# Reading a Protein Surface: A Minibinder on Sirohydrochlorin Cobaltochelatase

The target is a bacterial sirohydrochlorin cobaltochelatase, an enzyme that inserts cobalt into a ring-shaped precursor of vitamin B12. The chain studied here may be one domain of the full protein. The binder is a 63-residue minibinder whose two helices, joined by a short loop, lie against the target. Everything reported below was computed, not measured: the complexes are models, and the effects on binding were predicted from those modelled interfaces.

Target sequence: MKKSLLVVAHGSRRQASNDEVRALTERVRAESNERFAAIECAFLELAEPSIPDGLERLIADGAAHITVLPYFLAAGRHVIEDIPEEVSTTQSKHPDVHIEIAPYLGTSETMPRLLLTMLADSAATSV

Starting binder sequence: SEALRERYRLLRAVKAAAKVEIYGLEDAGPKGEDDEEDYVSLRRLLVMLNAMEARMERELAAQ

Folding the sequences together gives this model.
């Protein structure tokens, strides 16, 4: 059974920011080459769909296994507390569905240093 | 080269993610010290990403 993917971002009153997440999700869908049964996005606050609504949509479409991917670079309160709490609400309503939370986008607190290392090792020395 | 273009795409993707997260924190208002630390860290990252972007753009233009 193929998994479904829910890309989760914070959400913003600035619709251009939310649309950027939606466009990213569309690109992920286009590049997935049918690896996922469905790929959708959702938001913690300030934009639709909410995380529970996004999960309910996937479940209503037949998802039995959902991976939530936090589109966050910082491993602060949102990744550690808020997203798991939001997911838990829907999980409790659907015990037959397996909802897991993937490592967030910025899985290493050294991400800024990694990017700088890549630049210094390759781009800077090649100039 | 393909390696430089791929690193540029990665940097732009990370910059886009940073901006989305920053805008969310700004719009919702930081709620406590953890949110403030995240915001400050992301702003610092964005400064570094902007500098790297400018450098990579110059290198790409020179190819």
């Amino acid at each position: 059974m193929k998994k479904s993917l829910l890309v989760v971002a914070h959400g913003s009153r600035r619709q251009a920011s939310n649309d950027e997440v939606r466009a990213l999700t569309e690109r992920v869908r286009a590049e997935s080459n049918e690896r996922f049964a469905a790929i959708e996005c959702a938001f913690l606050e300030l934009a639709e769909p909410s995380i529970p609504d996004g999960l309910e949509r996937l479940i209503a479409d037949g998802a039995a296994h959902i991976t939530v991917l936090p589109y966050f670079l910082a491993a602060g309160r949102h990744v550690i507390e808020d997203i798991p709490e939001e997911v838990s609400t829907t999980q409790s309503k659907h015990p037959d569905v397996h909802i897991e939370i993937a490592p967030y986008l910025g899985t290493s607190e050294t991400m800024p240093r990694l990017l700088l290392t890549m630049l210094a090792d390759s781009a800077a020395t090649s100039v | 080269s393909e390696a430089l273009r791929e690193r540029y795409r990665l940097l732009r993707a990370v910059k886009a993610a940073a901006k989305v997260e920053i805008y969310g924190l700004e719009d919702a208002g930081p709620k406590g010290e953890d949110d403030e630390e995240d915001y400050v860290s992301l702003r610092r990252l964005l400064v570094m990403l902007n500098a790297m972007e400018a450098r990579m753009e110059r290198e790409l233009a020179a190819q």

The site on the target has three neighboring characters. One is polar and positively charged, built from S12, R13, R14 and S17, with R77 nearby. The second is a loop, Y71 to G76, which offers aromatic and small apolar surface as well as exposed backbone. The third is a helical face where M111, L114, L115 and M118 mix with the threonines T110, T117 and T125.

In the starting design, helix 1 of the binder ran past the first two regions. A17 and V20 packed against Y71, E21 reached F72 and L73, and D27 bonded with S12 and R13. Helix 2 added D38 against A74 and L42 against L73. Each step below was compared with the parent, meaning the best design so far.

## G24S

G24 sat on helix 1 of the binder, close to the target's H10, G11 and S12 but with only slight contact. The mutation replaced its lone hydrogen with a small hydroxyl-bearing side chain. It was expected to reduce affinity, and the parent stayed as it was. The model no longer placed S24 reliably against the target. Serine is larger than glycine, so a lack of spare room is a possible reason.

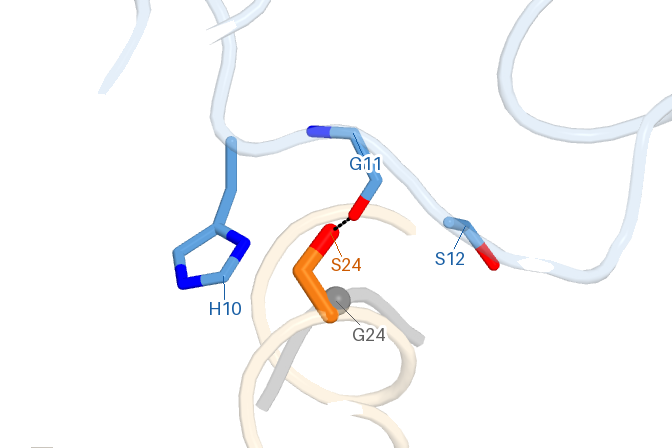
Close-up of G24S, with the old side chain in gray, the new one in orange and the target's H10, G11 and S12 in blue. The close-ups each come from a single predicted structure, whose polar contacts are dashed; the text goes by what most predictions agree on, which may be fewer bonds.

## V20M

V20, also on helix 1, packed on the target's V21 and Y71. Methionine kept the position apolar but made the side chain longer and more flexible. The prediction was again a reduced affinity, so V20 was kept. No dependable contacts could be assigned to M20. The compact valine may simply have fitted this spot better than a longer chain.

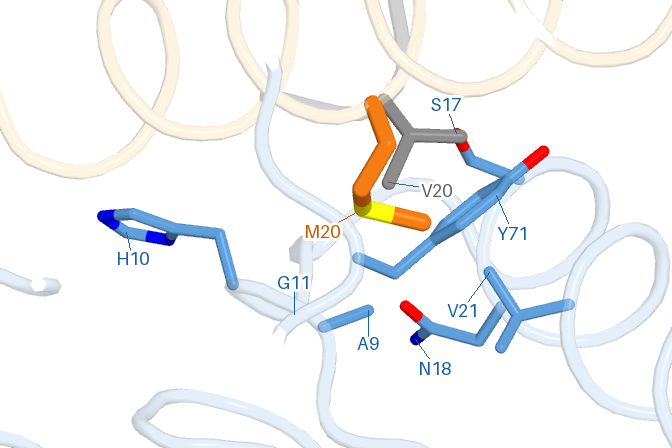
Close-up of V20M, with the target's A9, H10, G11, S17, N18, V21 and Y71 drawn.

## Y23N

Y23 lay on helix 1 and packed on the target's R14. The mutation exchanged a large aromatic ring for a short polar amide. This change was expected to enhance affinity, and the design carrying N23 became the new parent. The N23 side chain hydrogen-bonded to R14 and S17, and its backbone also bonded to R14. Nearby, the binder's D27 gained a salt bridge with R14. A small polar residue probably suits this polar patch better than a bulky ring.

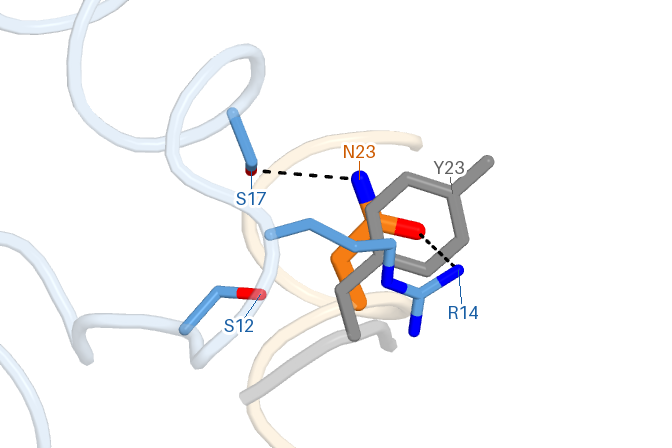
Close-up of Y23N, with the target's S12, R14 and S17 drawn.

## L11V, V14F and D38V

Three mutations came together. L11 on helix 1 had no steady contact with the target, V14 on the same helix packed on L114, and D38 on helix 2 packed on A74. The combination was predicted to bind more tightly than the parent and was carried forward. F14 now spread over M111, L114, L115 and M118, V11 reached M118, and V38 still packed on A74. R7 and L10 of the binder also gained contacts, with A120 and T117, while L42 lost its contact with L73. The larger apolar surface of F14 is a likely contributor, though the three changes were not separated.

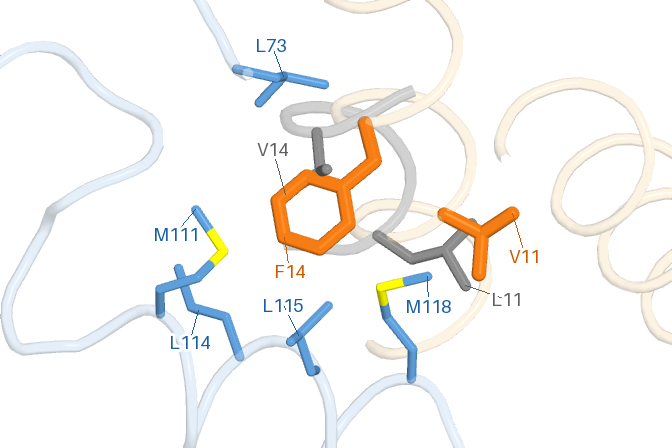
Close-up of V14F and L11V, with the target's L73, M111, L114, L115 and M118 drawn.

## E37R and R55Q

Both residues belonged to helix 2, and neither touched the target steadily. One mutation turned a negative charge positive; the other replaced a positive charge with a neutral amide. Together they were expected to enhance affinity, and both were kept in the new parent. Yet neither R37 nor Q55 made a steady contact in this model, so the contacts do not explain the gain.

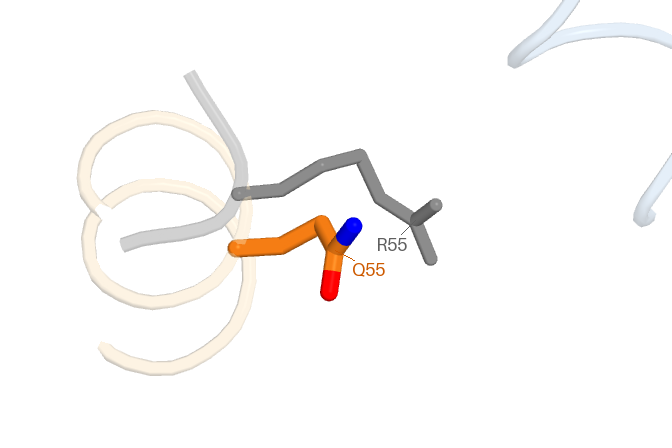
Close-up of R55Q, where no target residue is close enough to be drawn.

## L10G, E21Q, N23F and L42K

This step altered four contacting residues. L10 packed on the target's L114, T117 and M118; E21 packed on F72 while its side chain hydrogen-bonded to the backbone of L73; N23 held R14 and S17; and L42 packed on L73. The set was expected to reduce affinity severely, and the parent was retained. None of the four new residues had a trustworthy placement. Phenylalanine cannot make the side-chain hydrogen bonds that N23 made, which may be part of the loss, but the shares of the four cannot be told apart.

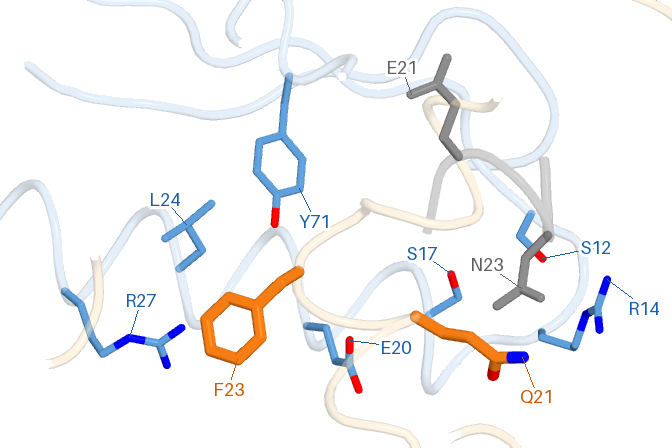
Close-up of N23F and E21Q, with the variant laid onto the earlier design's pose and the target's S12, R14, S17, E20, L24, R27 and Y71 drawn.

## R7L, E21Y, N23D and D35Q

Again four contacting positions changed. R7 packed on T117 and A120, E21 and N23 made the contacts just described, and D35 on helix 2 packed on R77, with its side chain hydrogen-bonded to that residue's backbone. A large drop in affinity was predicted, and all four mutations were set aside. The new side chains could not be positioned with confidence. D35Q removed a negative charge beside the positive R77, one plausible cost among several.

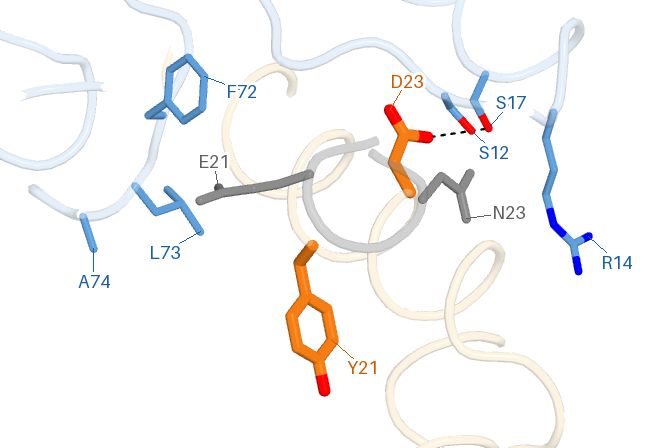
Close-up of N23D and E21Y, with the target's S12, R14, S17, F72, L73 and A74 drawn.

## D35E

Here D35 was changed alone, to the other acidic residue. In the parent it packed on R77 and hydrogen-bonded to the backbone there. The predicted affinity was essentially unchanged, and the parent kept its aspartate. E35 reproduced both contacts. Since the negative charge was preserved, the extra length seems to have mattered little.

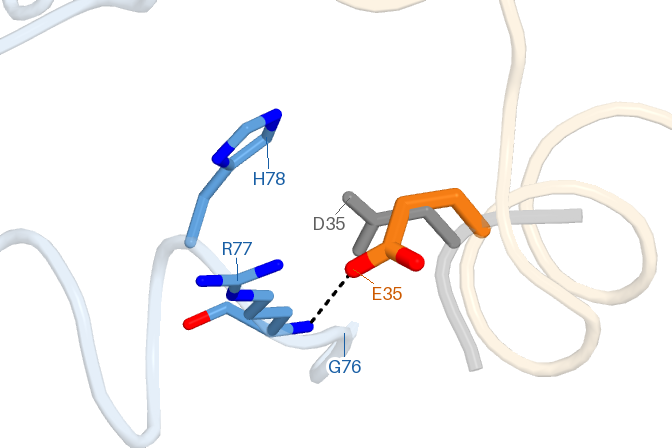
Close-up of D35E, with the target's G76, R77 and H78 drawn.

## L10E and E59Q

L10 packed on L114, T117 and M118, whereas E59 on helix 2 had no steady contact. One mutation put a charge in place of an apolar side chain, and the other removed a charge. The pair was expected to enhance affinity and became part of the parent. E10 packed on T110 instead, and Q59 remained without steady contact. Around them, R7 and V11 moved onto L114 and F14 gained T110, while V11 and F14 gave up M118. Glutamate may be well tolerated beside the polar threonine, but the two mutations were not tested apart.

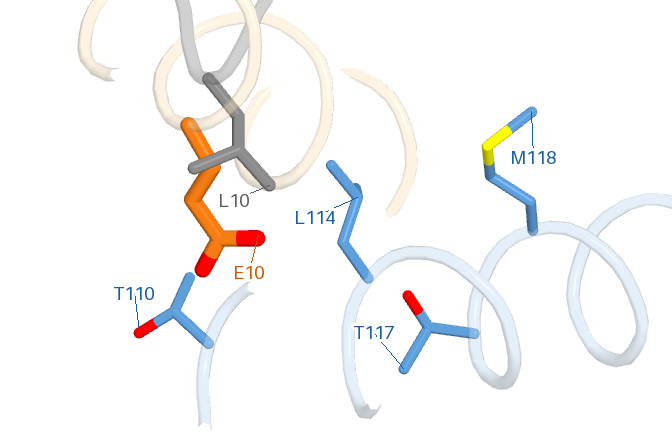
Close-up of L10E, with the target's T110, L114, T117 and M118 drawn.

## A13L and E21A

A13 on helix 1 came near Y71 without real packing; E21 still held F72 and the L73 backbone. The first mutation added bulk and the second removed it. Together they were predicted to weaken binding greatly, so neither was adopted. The model gave no reliable position for L13 or A21. Alanine has no side-chain group to replace E21's hydrogen bond, a probable part of the cost.

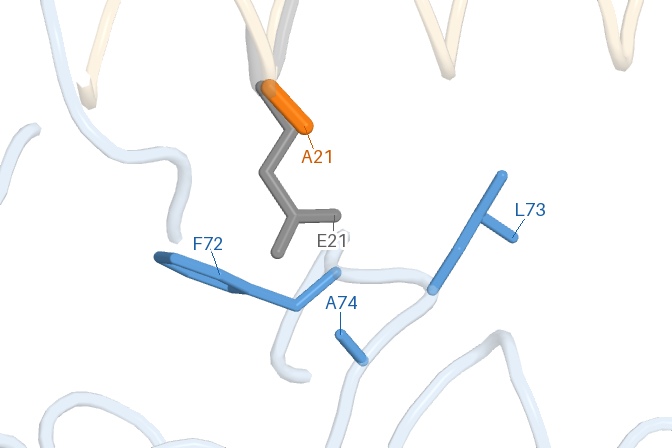
Close-up of E21A, with the variant laid onto the earlier design's pose and the target's F72, L73 and A74 drawn.

## N23H and E26Y

Both mutations fell near the target's R14. N23 bonded to R14 and S17, and E26, one helical turn further along, formed a salt bridge with R14. The double mutant was expected to reduce affinity, and the parent was left unchanged. H23 kept the side-chain hydrogen bonds to R14 and S17 but lost the backbone one, and Y26 made only marginal contact with R14. Neutral tyrosine cannot replace a salt bridge, which may account for some of the decline.

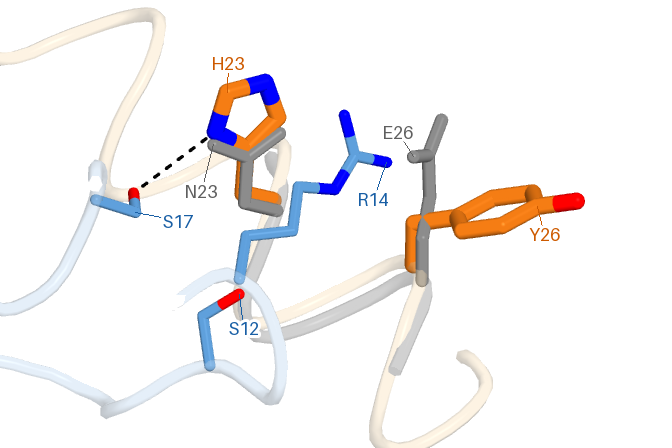
Close-up of N23H and E26Y, with the target's S12, R14 and S17 drawn.

## P30L, E36V, R44A and V47A

P30 was in the loop between the helices, and the other three were on helix 2. None had a steady contact with the target. The group was expected to enhance affinity, and all four mutations entered the new parent. The replacements made no steady contacts either, but elsewhere D34 came to pack on G76 and L42 on A74. Any benefit was therefore indirect, and the contacts do not show which mutation brought it.

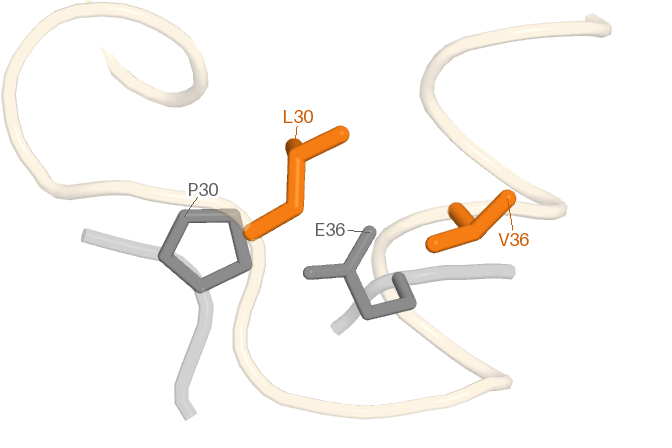
Close-up of P30L and E36V, where no target residue is close enough to be drawn.

## A16F, A18K, A28N and D35E

Three alanines on helix 1 were enlarged. A16 lay near E20 and Y71, A18 near L73, and A28 near H10, E45 and L46, all with light contact. D35, which now formed a salt bridge with R77, became glutamate. The prediction was a steep loss of affinity, and the parent was kept. No new residue could be placed reliably. D35E had been neutral alone in an earlier parent, so crowding at one or more of the alanines is the likelier cause.

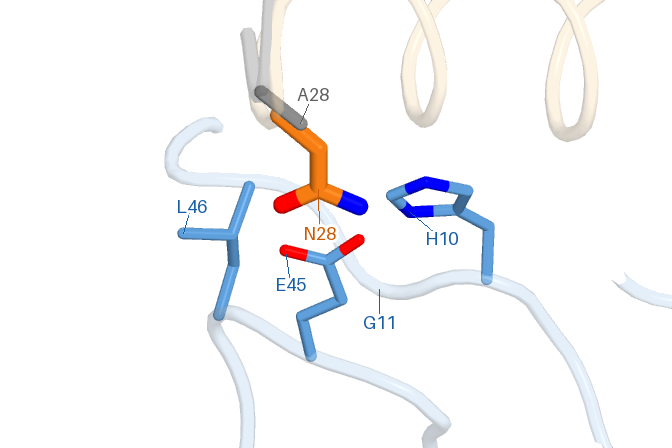
Close-up of A28N, with the variant laid onto the earlier design's pose and the target's H10, G11, E45 and L46 drawn.

## E10D and E21L

E10 packed on T110, and E21 kept its contacts with F72 and L73. The mutations shortened one acid and replaced the other with an apolar side chain. Affinity was expected to fall sharply, and both glutamates were retained. Neither D10 nor L21 settled into a dependable position. Leucine cannot form E21's side-chain hydrogen bond, which is consistent with the loss without proving its source.

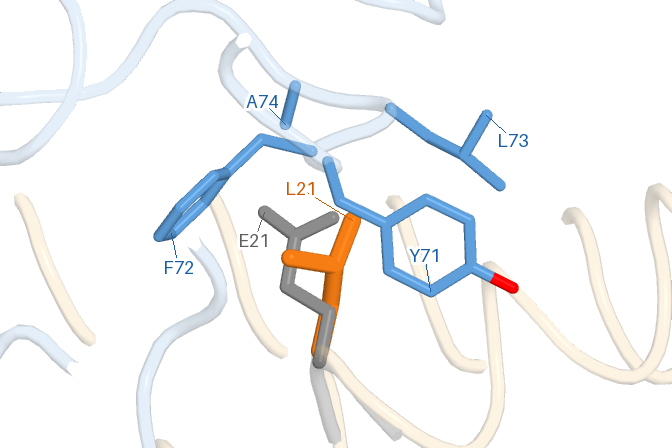
Close-up of E21L, with the variant laid onto the earlier design's pose and the target's Y71, F72, L73 and A74 drawn.

## A18L, D27E, A28I and Q59N

A18 and A28 were again in light contact with the target, as was Q59, near D121 and T125. D27 was far more engaged: it bonded with S12 and the backbone of R13, and formed a salt bridge with R14. The four mutations together were predicted to be strongly detrimental, and none was carried forward. Their contacts could not be modelled with confidence. Leucine and isoleucine are much larger than alanine, so crowding is again a reasonable suspicion.

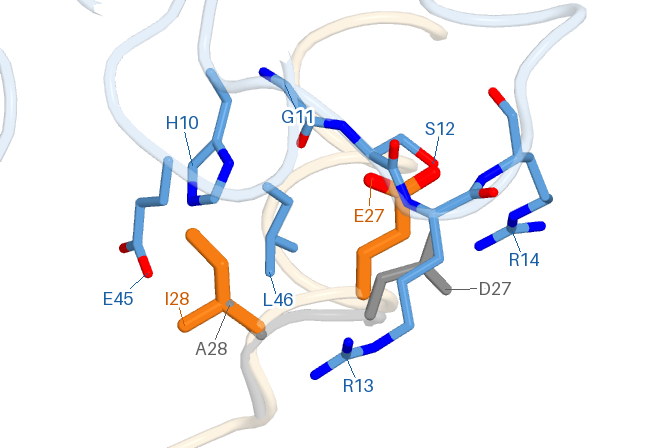
Close-up of D27E and A28I, with the target's H10, G11, S12, R13, R14, E45 and L46 drawn.

## E21T and Q55F

E21 contacted F72 and the L73 backbone as before. Q55, on helix 2, by now hydrogen-bonded to T125. This pair was expected to reduce affinity by a large margin, leaving the parent in place. Neither T21 nor F55 found a convincing position. Phenylalanine's side chain cannot hydrogen-bond to T125 as glutamine did, a possible contributor alongside the change at E21.

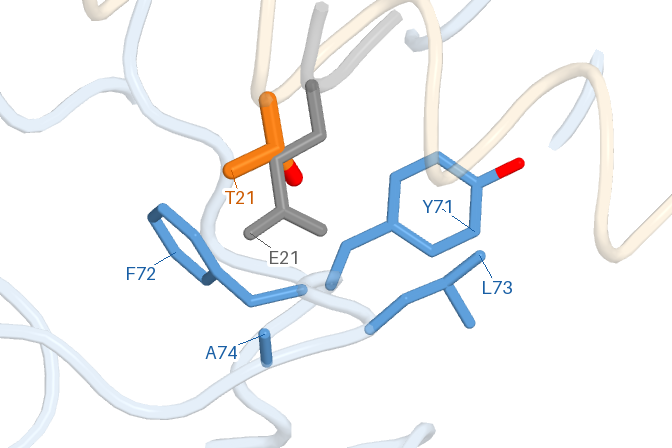
Close-up of E21T, with the target's Y71, F72, L73 and A74 drawn.

## A28S, V36P, V38T and M56L

A28 lay near H10, E45 and L46, V36 had no steady contact, V38 packed on A74, and M56 came close to L114. The set was predicted to cost much affinity, and the parent stood. S28 kept the light contacts of A28, T38 only skimmed A74 and G76, and L56 had no steady contact. D34 also lost its packing on G76 and its side-chain hydrogen bond to the backbone of R77. Proline restricts the backbone, so V36P may have disturbed this part of helix 2, but no variant isolated it.

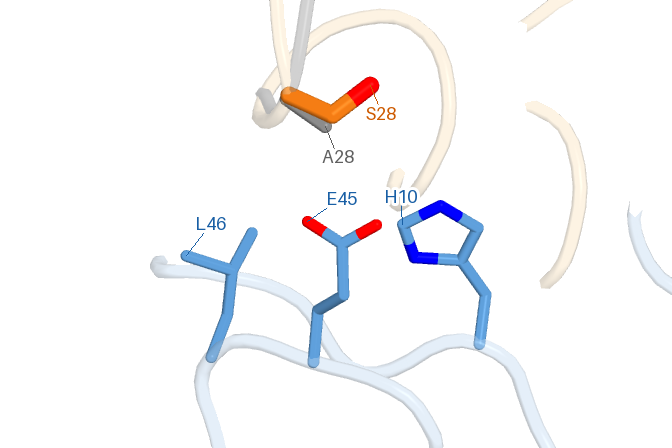
Close-up of A28S, with the target's H10, E45 and L46 drawn.

## L45M

L45 on helix 2 packed on M111. Methionine offered a similarly apolar but more flexible side chain. Predicted affinity was about the same, and the parent kept its leucine. M45 packed on L73 instead of M111. One apolar contact apparently stood in for another.

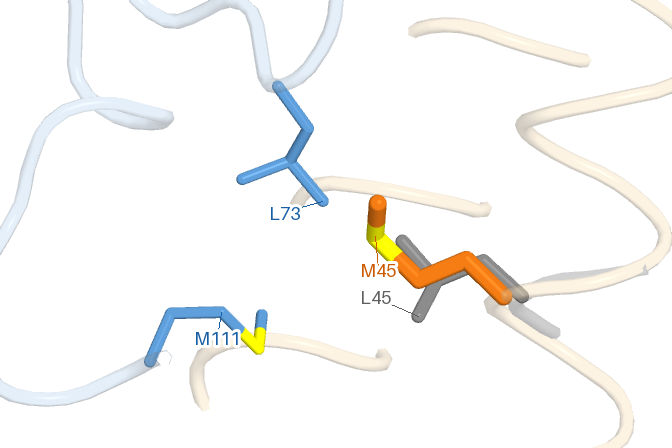
Close-up of L45M, with the target's L73 and M111 drawn.

## The final design

The best design was therefore the parent formed at the step that introduced P30L, E36V, R44A and V47A. It was predicted to bind far better than the starting design, through a confidently modelled interface.

Final binder sequence: SEALRERYREVRAFKAAAKVEINGLEDAGLKGEDDVRVYVSLRALLAMLNAMEAQMERQLAAQ

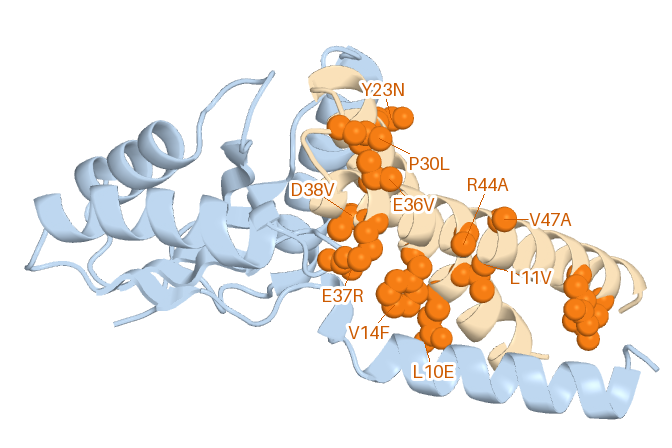
The whole final complex, with the target in pale blue, the binder in pale orange and the side chains that differ from the start shown as orange spheres.

## What this target wants from a binder

Against the polar patch at S12 to S17, the predictions favor short polar and acidic side chains. N23 is the best supported, because Y23N was tested alone. E26 and D27 supply negative charge to R14, and their replacements appeared only in losing combinations. At R77 an acid is favored, and aspartate and glutamate performed alike when compared directly.

Beside the loop from Y71 to G76, E21 looks hard to replace. Glutamine, tyrosine, alanine, leucine and threonine all coincided with large predicted losses, though always with other mutations present. V20 should stay compact, and V38 and L42 supply apolar contact with A74. Along the helical face, F14 and L45 meet apolar residues, E10 sits by T110, and Q55 can bond with T125. Methionine was an even exchange for L45.

What to avoid is mainly bulk where helix 1 runs close to the target. G24 did not accept even serine, and enlarging A13, A16, A18 or A28 accompanied losses each time, although never in isolation. K31 lies near the like-charged R77 in the final model, a possible weakness that was not tested. Finally, some predicted gains came from residues that do not touch the target, so contacts alone do not tell the whole story.